Researcher: The target is a DinB-like domain-containing protein from Chitinophaga. Its site is a largely hydrophobic surface formed by helices, loops and a little strand, and the binder is a 70-residue helical miniprotein.

Target sequence: MKKAIIHEQLILQFDAFADYIQNLSVHRFTVSPEGKWSAGQQLDHLIKSTKPVNSALALPRMLLRFWGAPKRPTMTYDEIVTEYQQVLSAGGHATKMYMPAIVEGYQREALLKQFIQQKDRLLQLLRQWHEDDLDKYLLPHPLMGKITIREVMYFTIYHTQHHLQSLKQRDQLNQSWSDQLERIFQ

Starting binder: MTLEEILKEAEEEVKELEESGELSPEAFEKVAAKTMAKLARRRSNGESGSDEEADIVVKFFDVLKFIYFA

Modelled complex:
Amino acid sequence: MKKAIIHEQLILQFDAFADYIQNLSVHRFTVSPEGKWSAGQQLDHLIKSTKPVNSALALPRMLLRFWGAPKRPTMTYDEIVTEYQQVLSAGGHATKMYMPAIVEGYQREALLKQFIQQKDRLLQLLRQWHEDDLDKYLLPHPLMGKITIREVMYFTIYHTQHHLQSLKQRDQLNQSWSDQLERIFQ
Amino acid sequence: MTLEEILKEAEEEVKELEESGELSPEAFEKVAAKTMAKLARRRSNGESGSDEEADIVVKFFDVLKFIYFA
């Protein structure tokens, strides 16, 4: 996937997540099903997950050499998705530092602003990176190991998409149940 | 010491703590404080662009925190 396509996919996935959150009721934004994050907590998690990526992209490229040079060709987007899904199946989770805080309804606007600011910063930094440099530097990822900057971009795209799909699936099930109850009590 | 050498020492220190099982948030913050002290001494001896170097150190420790505590 070329840098221009990565840029388009980042916009698509970040804007889709932000739009979904913006249009939730306060209840659907704050509800935390047993053992699962609320929509607000997923937003907070995505903010916390994006910030260190932006810090890494902003560093002088020479400092990234501390983590070595790639020894294999950059994986495709689909290969990154498969690897991440395998990590999740093996019980991979966000660590304590990237666990979301409790999120109240009044925080939605401020958190959405922060999320869009992280997106805009990511896009600005990515524009400054030369296409070939995306494959020349490694970042140790806590779940994925040492992966290239291009692979980090693929992970960021899919990670955002994954959390949105989880929210949509959750809300579709809850809406279907509510619709069934309304029919019964007519 | 150059900024690069200061940051390389910091990365090695954090890595050694992690490998020995001694890496805690407190130990990490001590490495960060030591690194900022090295930067301050370097700056007092003939500095230029000092705020820019401090920003680089902060971002570098954001990345280290992500690597070792994520």
């Amino acid at each position: 996937m070329k840098k221009a396509i990565i840029h388009e996919q980042l916009i698509l996935q970040f804007d889709a997540f932000a739009d979904y959150i913006q249009n939730l009721s306060v209840h659907r934004f704050t509800v935390s099903p047993e053992g699962k994050w609320s929509a607000g907590q997923q937003l907070d998690h995505l903010i916390k997950s994006t910030k260190p990526v932006n810090s890494a992209l902003a560093l002088p490229r020479m400092l990234l050499r501390f983590w070595g040079a790639p020894k294999r060709p950059t994986m495709t987007y689909d290969e990154i998705v498969t690897e991440y899904q395998q990590v999740l199946s093996a019980g991979g989770h966000a660590t304590k530092m990237y666990m979301p805080a409790i999120v109240e309804g009044y925080q939605r606007e401020a958190l959405l602003k922060q999320f869009i600011q992280q997106k805009d910063r990511l896009l600005q930094l990515l524009r400054q990176w030369h296409e070939d440099d995306l494959d020349k530097y490694l970042l140790p990822h806590p779940l994925m190991g040492k992966i290239t900057i291009r692979e980090v971009m693929y992970f960021t795209i899919y990670h955002t998409q994954h959390h949105l799909q989880s929210l949509k699936q959750r809300d579709q099930l809850n809406q279907s149940w509510s619709d069934q109850l309304e029919r019964i009590f007519q | 010491m150059t900024l690069e050498e200061i940051l390389k020492e910091a990365e090695e220190e954090v890595k050694e703590l992690e490998e020995s099982g001694e890496l805690s948030p407190e130990a990490f913050e001590k490495v960060a404080a030591k690194t900022m002290a090295k930067l301050a001494r370097r700056r007092s001896n003939g500095e230029s662009g000092s705020d820019e170097e401090a920003d680089i150190v902060v971002k570098f420790f954001d990345v280290l925190k992500f690597i070792y505590f994520a």

Modeller: All structures and binding changes here are computed, not measured. Binder helix 1 meets target L63 and F66, while helix 3 runs past target S55 and W67 toward Y98 and P142. Each trial modifies the template, meaning the best design so far.

Researcher: If the binder replacements L7→R, K59→N and I67→M were the only differences, would binding stay the same?

Modeller: No, it is predicted to fall sharply. Binder L7 originally rests on target L63, K59 on target S55, A58 and L59, and I67 on target W67 and P140. No reliable binding arrangement emerges. A charge beside the target's leucine may be costly, but no replacement is isolated.

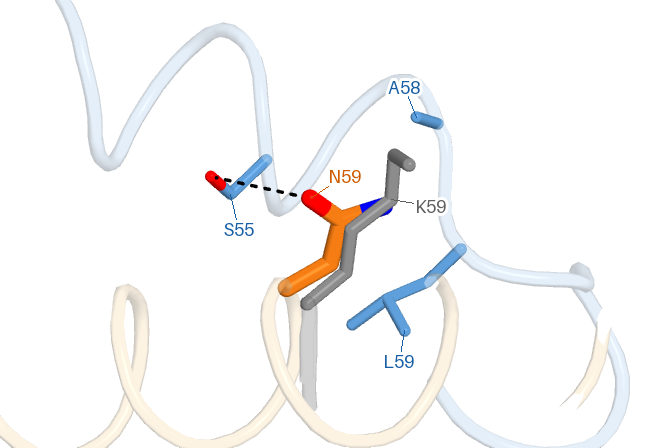
Binder K59→N beside target S55, A58 and L59, with the old side chain gray, the new one orange and target residues blue. These views use one predicted model apiece and draw its polar contacts as dashes; only those that persist from model to model count as bonds in the text.

Researcher: Is K65→V better, worse or the same as the template?

Modeller: Worse, by prediction. The lysine lies against target M97, whereas valine only grazes target Y98. The short, branched side chain probably lacks the reach, and it also suits a helix less well.

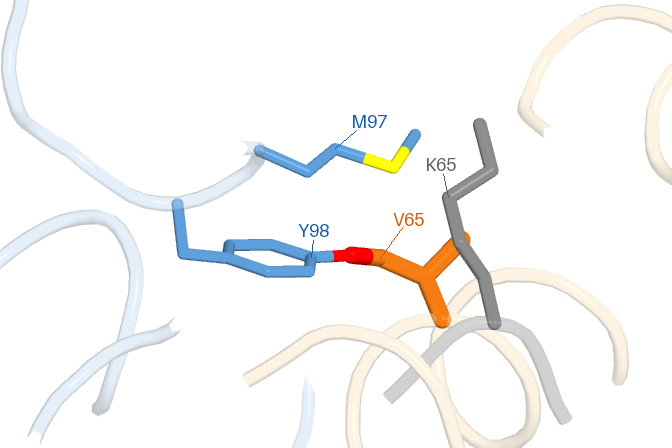
Binder K65→V with target M97 and Y98.

Researcher: How would you classify L7→H, K65→R and F66→V: enhancing, neutral or detrimental?

Modeller: Strongly detrimental to predicted affinity. Binder L7 and K65 normally meet target L63 and M97, and binder F66 nestles among target P52, Y98, H141 and P142. Valine may underfill that space, though the triple variant cannot be placed with confidence.

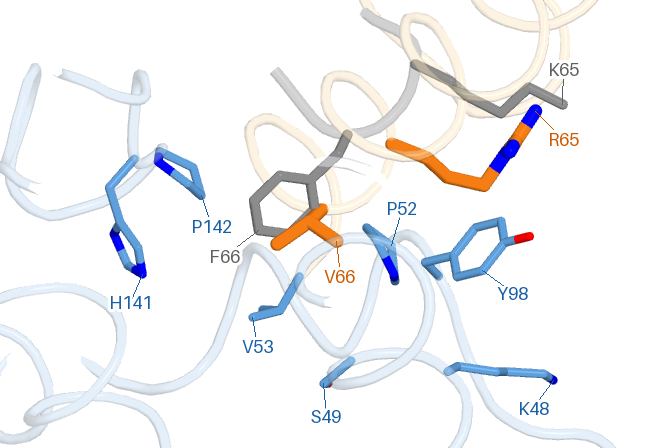
Binder F66→V and K65→R near target P52, Y98, H141 and P142.

Researcher: Would V63→L alone leave binding unchanged?

Modeller: No, modelled binding decreases. Leucine keeps valine's contacts with target A56 and W67 but loses S55. Binder K65 also leaves target M97, and binder A70 leaves target Y98, suggesting that the extra bulk displaces the helix end.

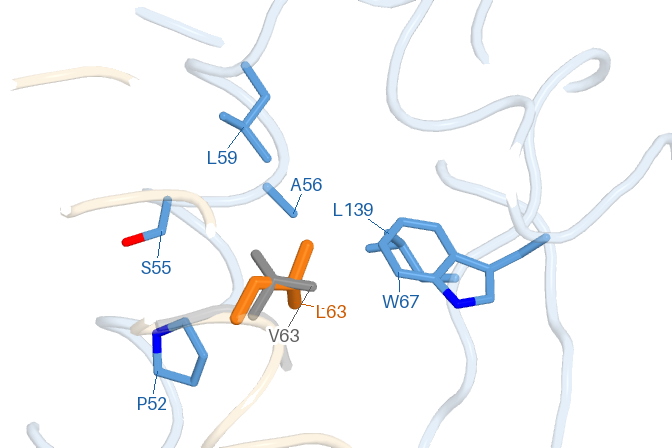
Binder V63→L with target S55, A56 and W67.

Researcher: How does a variant with D62→L, V63→Y and L64→E compare?

Modeller: Far worse in the prediction, with no dependable pose. Leucine cannot keep the aspartate's hydrogen bond to target S55, tyrosine may crowd valine's place by target A56, and glutamate puts charge near target W67. Any of these could contribute.

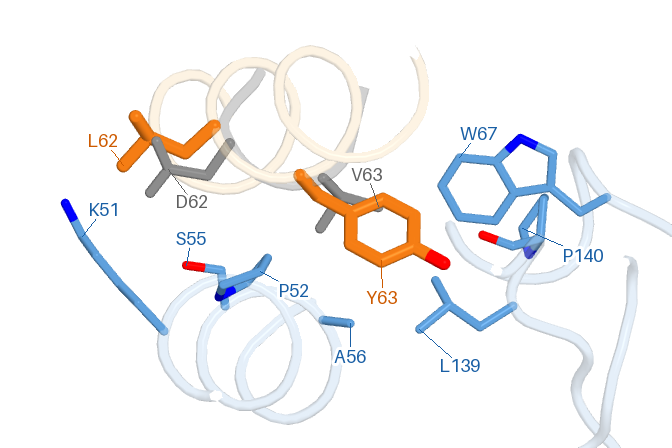
Binder V63→Y and D62→L, laid onto the template's pose, near target S55, A56 and W67.

Researcher: What is the effect of D62→K, L64→E and F69→Y?

Modeller: Very detrimental to computed affinity, and the binder's placement becomes uncertain. In the template, binder F69 touches target M97 and bonds through its backbone to target T95. As in the previous trial, losing binder D62's bond or charging position 64 could be responsible.

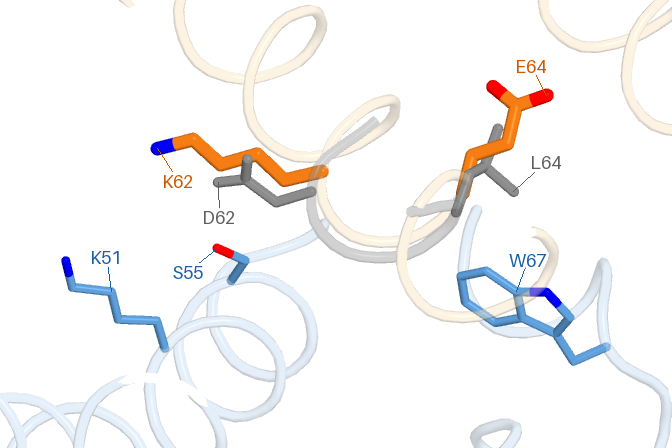
Binder D62→K and L64→E with target K51, S55 and W67.

Researcher: Would binding hold steady with L7→M, D62→Q and A70→V?

Modeller: No, a large drop is expected. These replacements alter the partners of target L63 and S55, and enlarge an alanine tucked against target Y98 and P142. Without a trustworthy pose, the cause stays open.

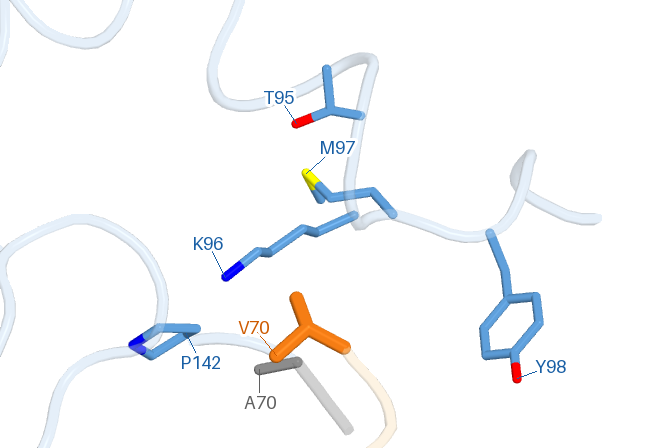
Binder A70→V near target T95, Y98 and P142.

Researcher: Is the combination K59→L, F60→S and F66→Y better, worse or the same?

Modeller: Much worse, as modelled, with no convincing docked arrangement. Binder F60 covers target L59, F66 and W67, which a small polar serine probably cannot do. The leucine by target S55 or the added hydroxyl near target H141 may also matter.

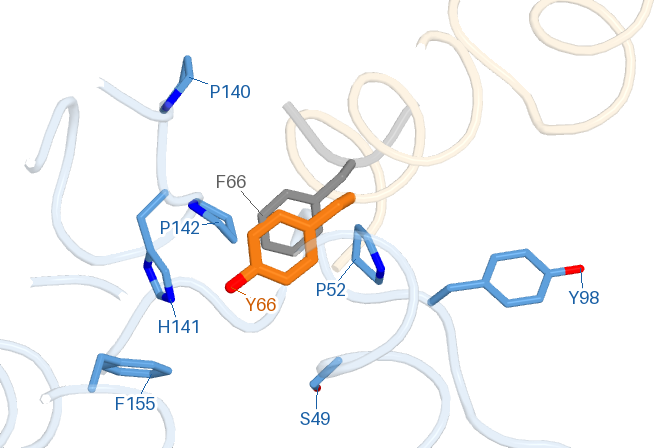
Binder F66→Y among target P52, Y98, H141 and P142.

Researcher: Is K59→N by itself enhancing, neutral or detrimental?

Modeller: Enhancing, by prediction, and it joins the template. Asparagine retains lysine's contacts with target S55 and L59 and gives up A58, which does not readily explain the gain. The first trial's loss therefore probably involves its other replacements.

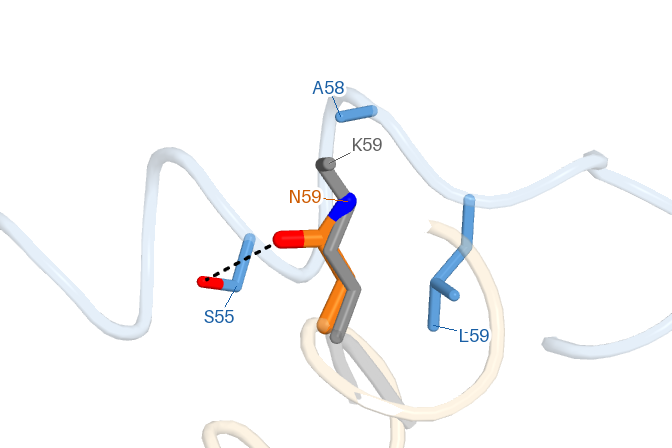
Binder K59→N with target S55, A58 and L59.

Researcher: If E11→L, I67→A and A70→N are added, does binding remain the same?

Modeller: No, predicted binding increases, and all three carry forward. Binder E11 only brushes target W67, whereas leucine sits against target F66 and W67, plausibly a better match for those rings. Binder A67 keeps target P140 but releases W67, which gains a hydrogen bond from binder Y68. Position 70 trades target Y98 and P142 for a faint touch on T95. The credit cannot be divided.

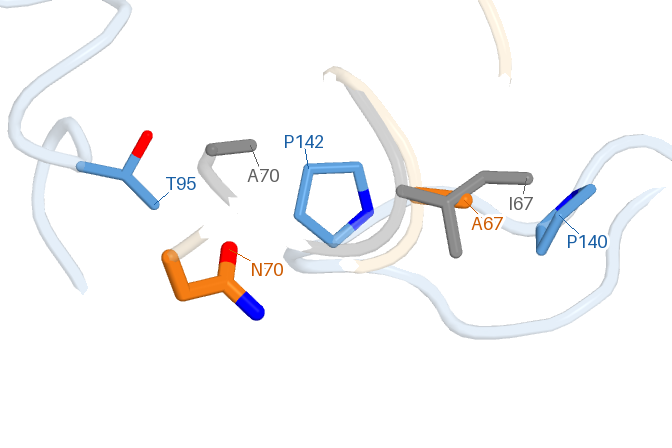
Binder A70→N and I67→A near target T95, P140 and P142, with the old binder laid onto the new pose.

Researcher: How do A27→S, F66→W and F69→L fare against this template?

Modeller: Better in the prediction, so this becomes the template. Tryptophan keeps phenylalanine's contacts with target P52, Y98, L139, H141 and P142 and adds a backbone hydrogen bond with Y98. Binder V63 also reaches target P140. Position 27 stays off the interface, and position 69 loses a marginal contact with target M97. The larger ring is a likely cause, though not isolated.

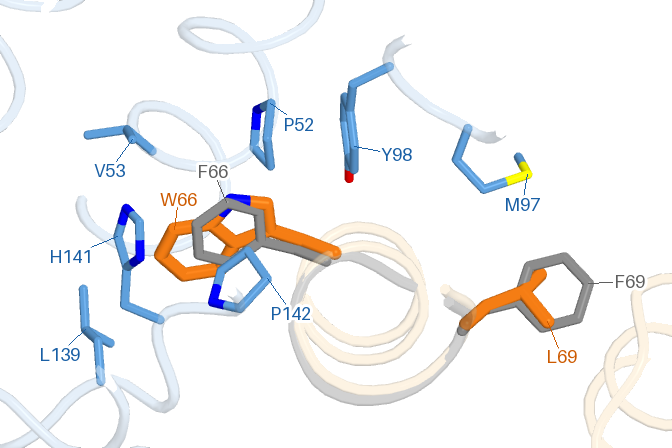
Binder F66→W and F69→L near target P52, M97, Y98 and H141.

Researcher: How would you classify E4→L, D62→Y and L69→N?

Modeller: Detrimental to modelled affinity. Binder position 4 keeps target L63 but loses M62 and F66. Tyrosine exchanges the bond to target S55 for contacts with K51, P52 and M97, while binder position 69 remains free and V63 leaves target P140. Binder W66 and N70 gain hydrogen bonds, but apparently too little to offset the losses.

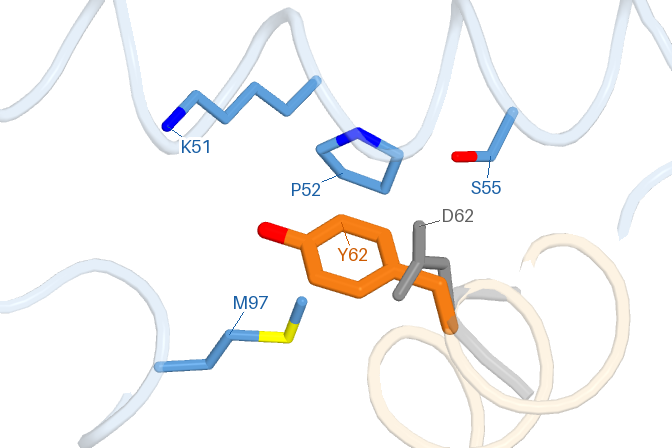
Binder D62→Y with target K51, P52, S55 and M97.

Researcher: With only L64→I, would binding stay the same?

Modeller: Yes, about the same is predicted, so the template stands. Isoleucine settles against target W67, which leucine only skims, but binder V63 loses target P140. The two effects may cancel.

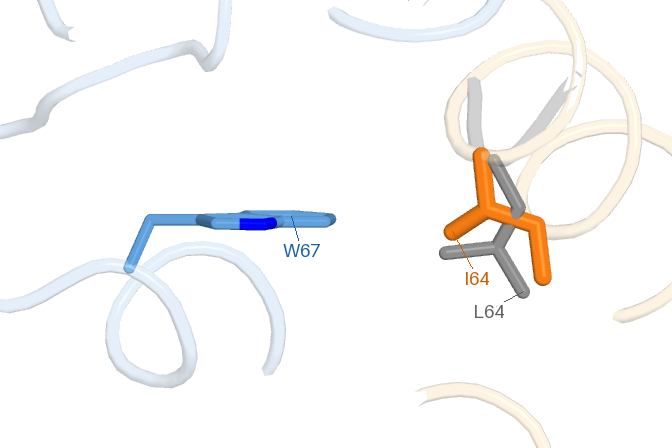
Binder L64→I beside target W67.

Researcher: Are D62→S, V63→N and K65→L together better, worse or the same?

Modeller: Far worse, as computed, with no reliable pose. Binder V63 lies against target S55, A56, W67 and P140, a mostly nonpolar setting that probably disfavors asparagine. Changing the aspartate bonded to target S55 and the lysine on target M97 may add to the cost.

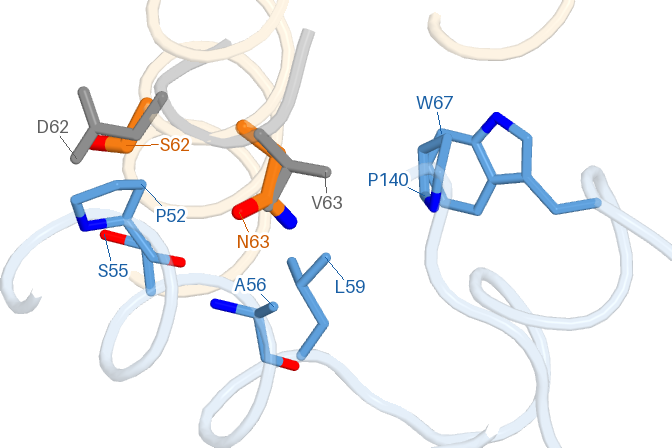
Binder V63→N and D62→S, laid onto the template's pose, near target S55, A56, W67 and P140.

Researcher: Are R41→E, N59→Y and K65→A enhancing, neutral or detrimental?

Modeller: Roughly neutral for predicted affinity, and they are not kept. Binder N59 by now hydrogen-bonds to target S55, and tyrosine loses that bond but adds target A58. Alanine leaves target M97 and just grazes Y98, binder L64 gains target W67, and position 41 has no lasting target contact. Gains may balance losses, so binder K65 appears dispensable in this combination.

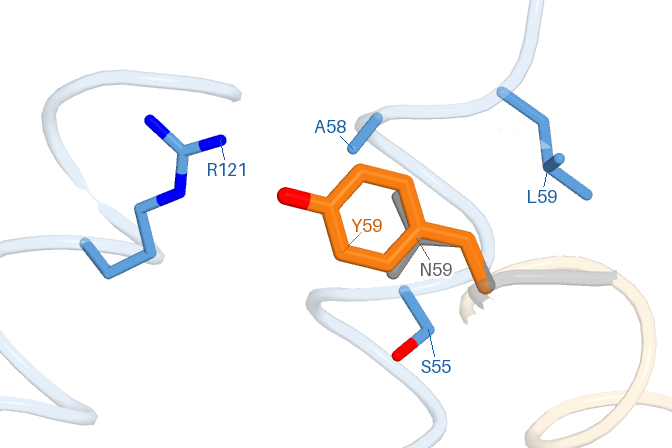
Binder N59→Y with target S55, A58, L59 and R121.

Researcher: Would E4→P leave binding as it is?

Modeller: Yes, essentially, in the prediction, and the template stays. Proline keeps target M62 and L63 but loses F66. It is often tolerated in a helix's first turn, which may apply here.

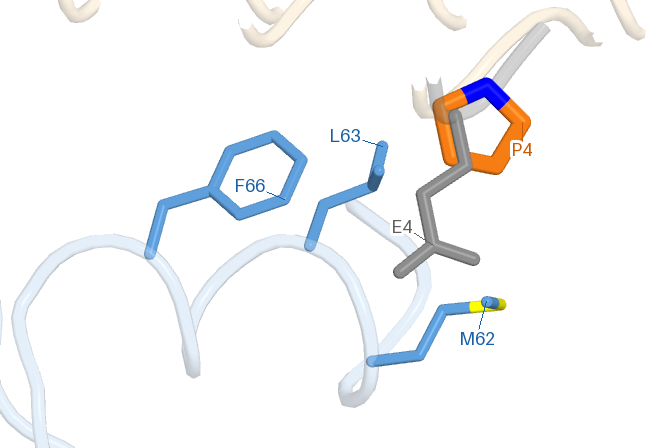
Binder E4→P with target M62, L63 and F66.

Researcher: Is E16→R better, worse or the same?

Modeller: About the same, as modelled, and it is not adopted. Neither side chain steadily touches the target, which probably explains the tolerance, although binder V63 loses target P140.

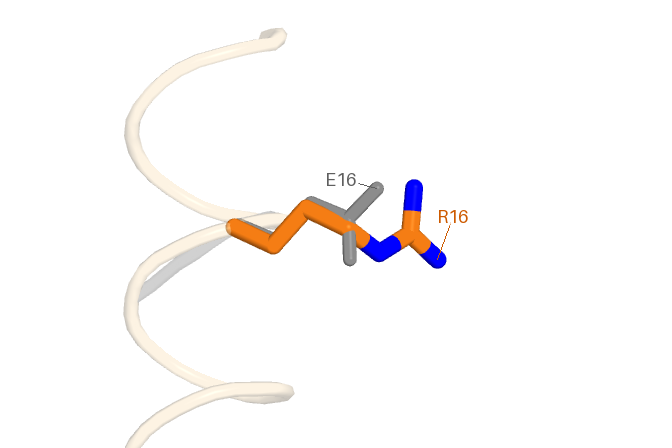
Binder E16→R, with no target residue close enough to draw.

Researcher: Which design is best overall?

Modeller: The one carrying E11→L, A27→S, K59→N, F66→W, I67→A, F69→L and A70→N. It is predicted to bind far better than the start, with a confidently modelled interface.

Final binder: MTLEEILKEALEEVKELEESGELSPESFEKVAAKTMAKLARRRSNGESGSDEEADIVVNFFDVLKWAYLN

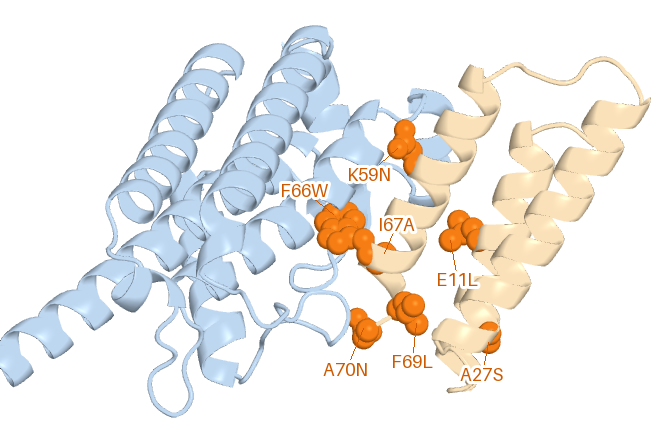
The final complex, with the target pale blue, the binder pale orange and side chains that differ from the start as orange spheres.

Researcher: What does this target want from a binder?

Modeller: The predictions favor hydrophobic cover for target L63, F66 and W67, supplied by binder L7, L11 and F60, and a large aromatic at binder position 66, with tryptophan among target P52, Y98 and P142. Between these patches they favor a compact, nonpolar binder V63. Binder N59 and D62 provide hydrogen bonds to target S55, and small A67 accompanies a bond from binder Y68 to target W67.

They argue against enlarging binder V63 or putting valine at 65. Replacing binder L7 or D62, making 60 or 63 polar, charging 64 and shrinking 66 also look risky, though that evidence comes only from combined replacements.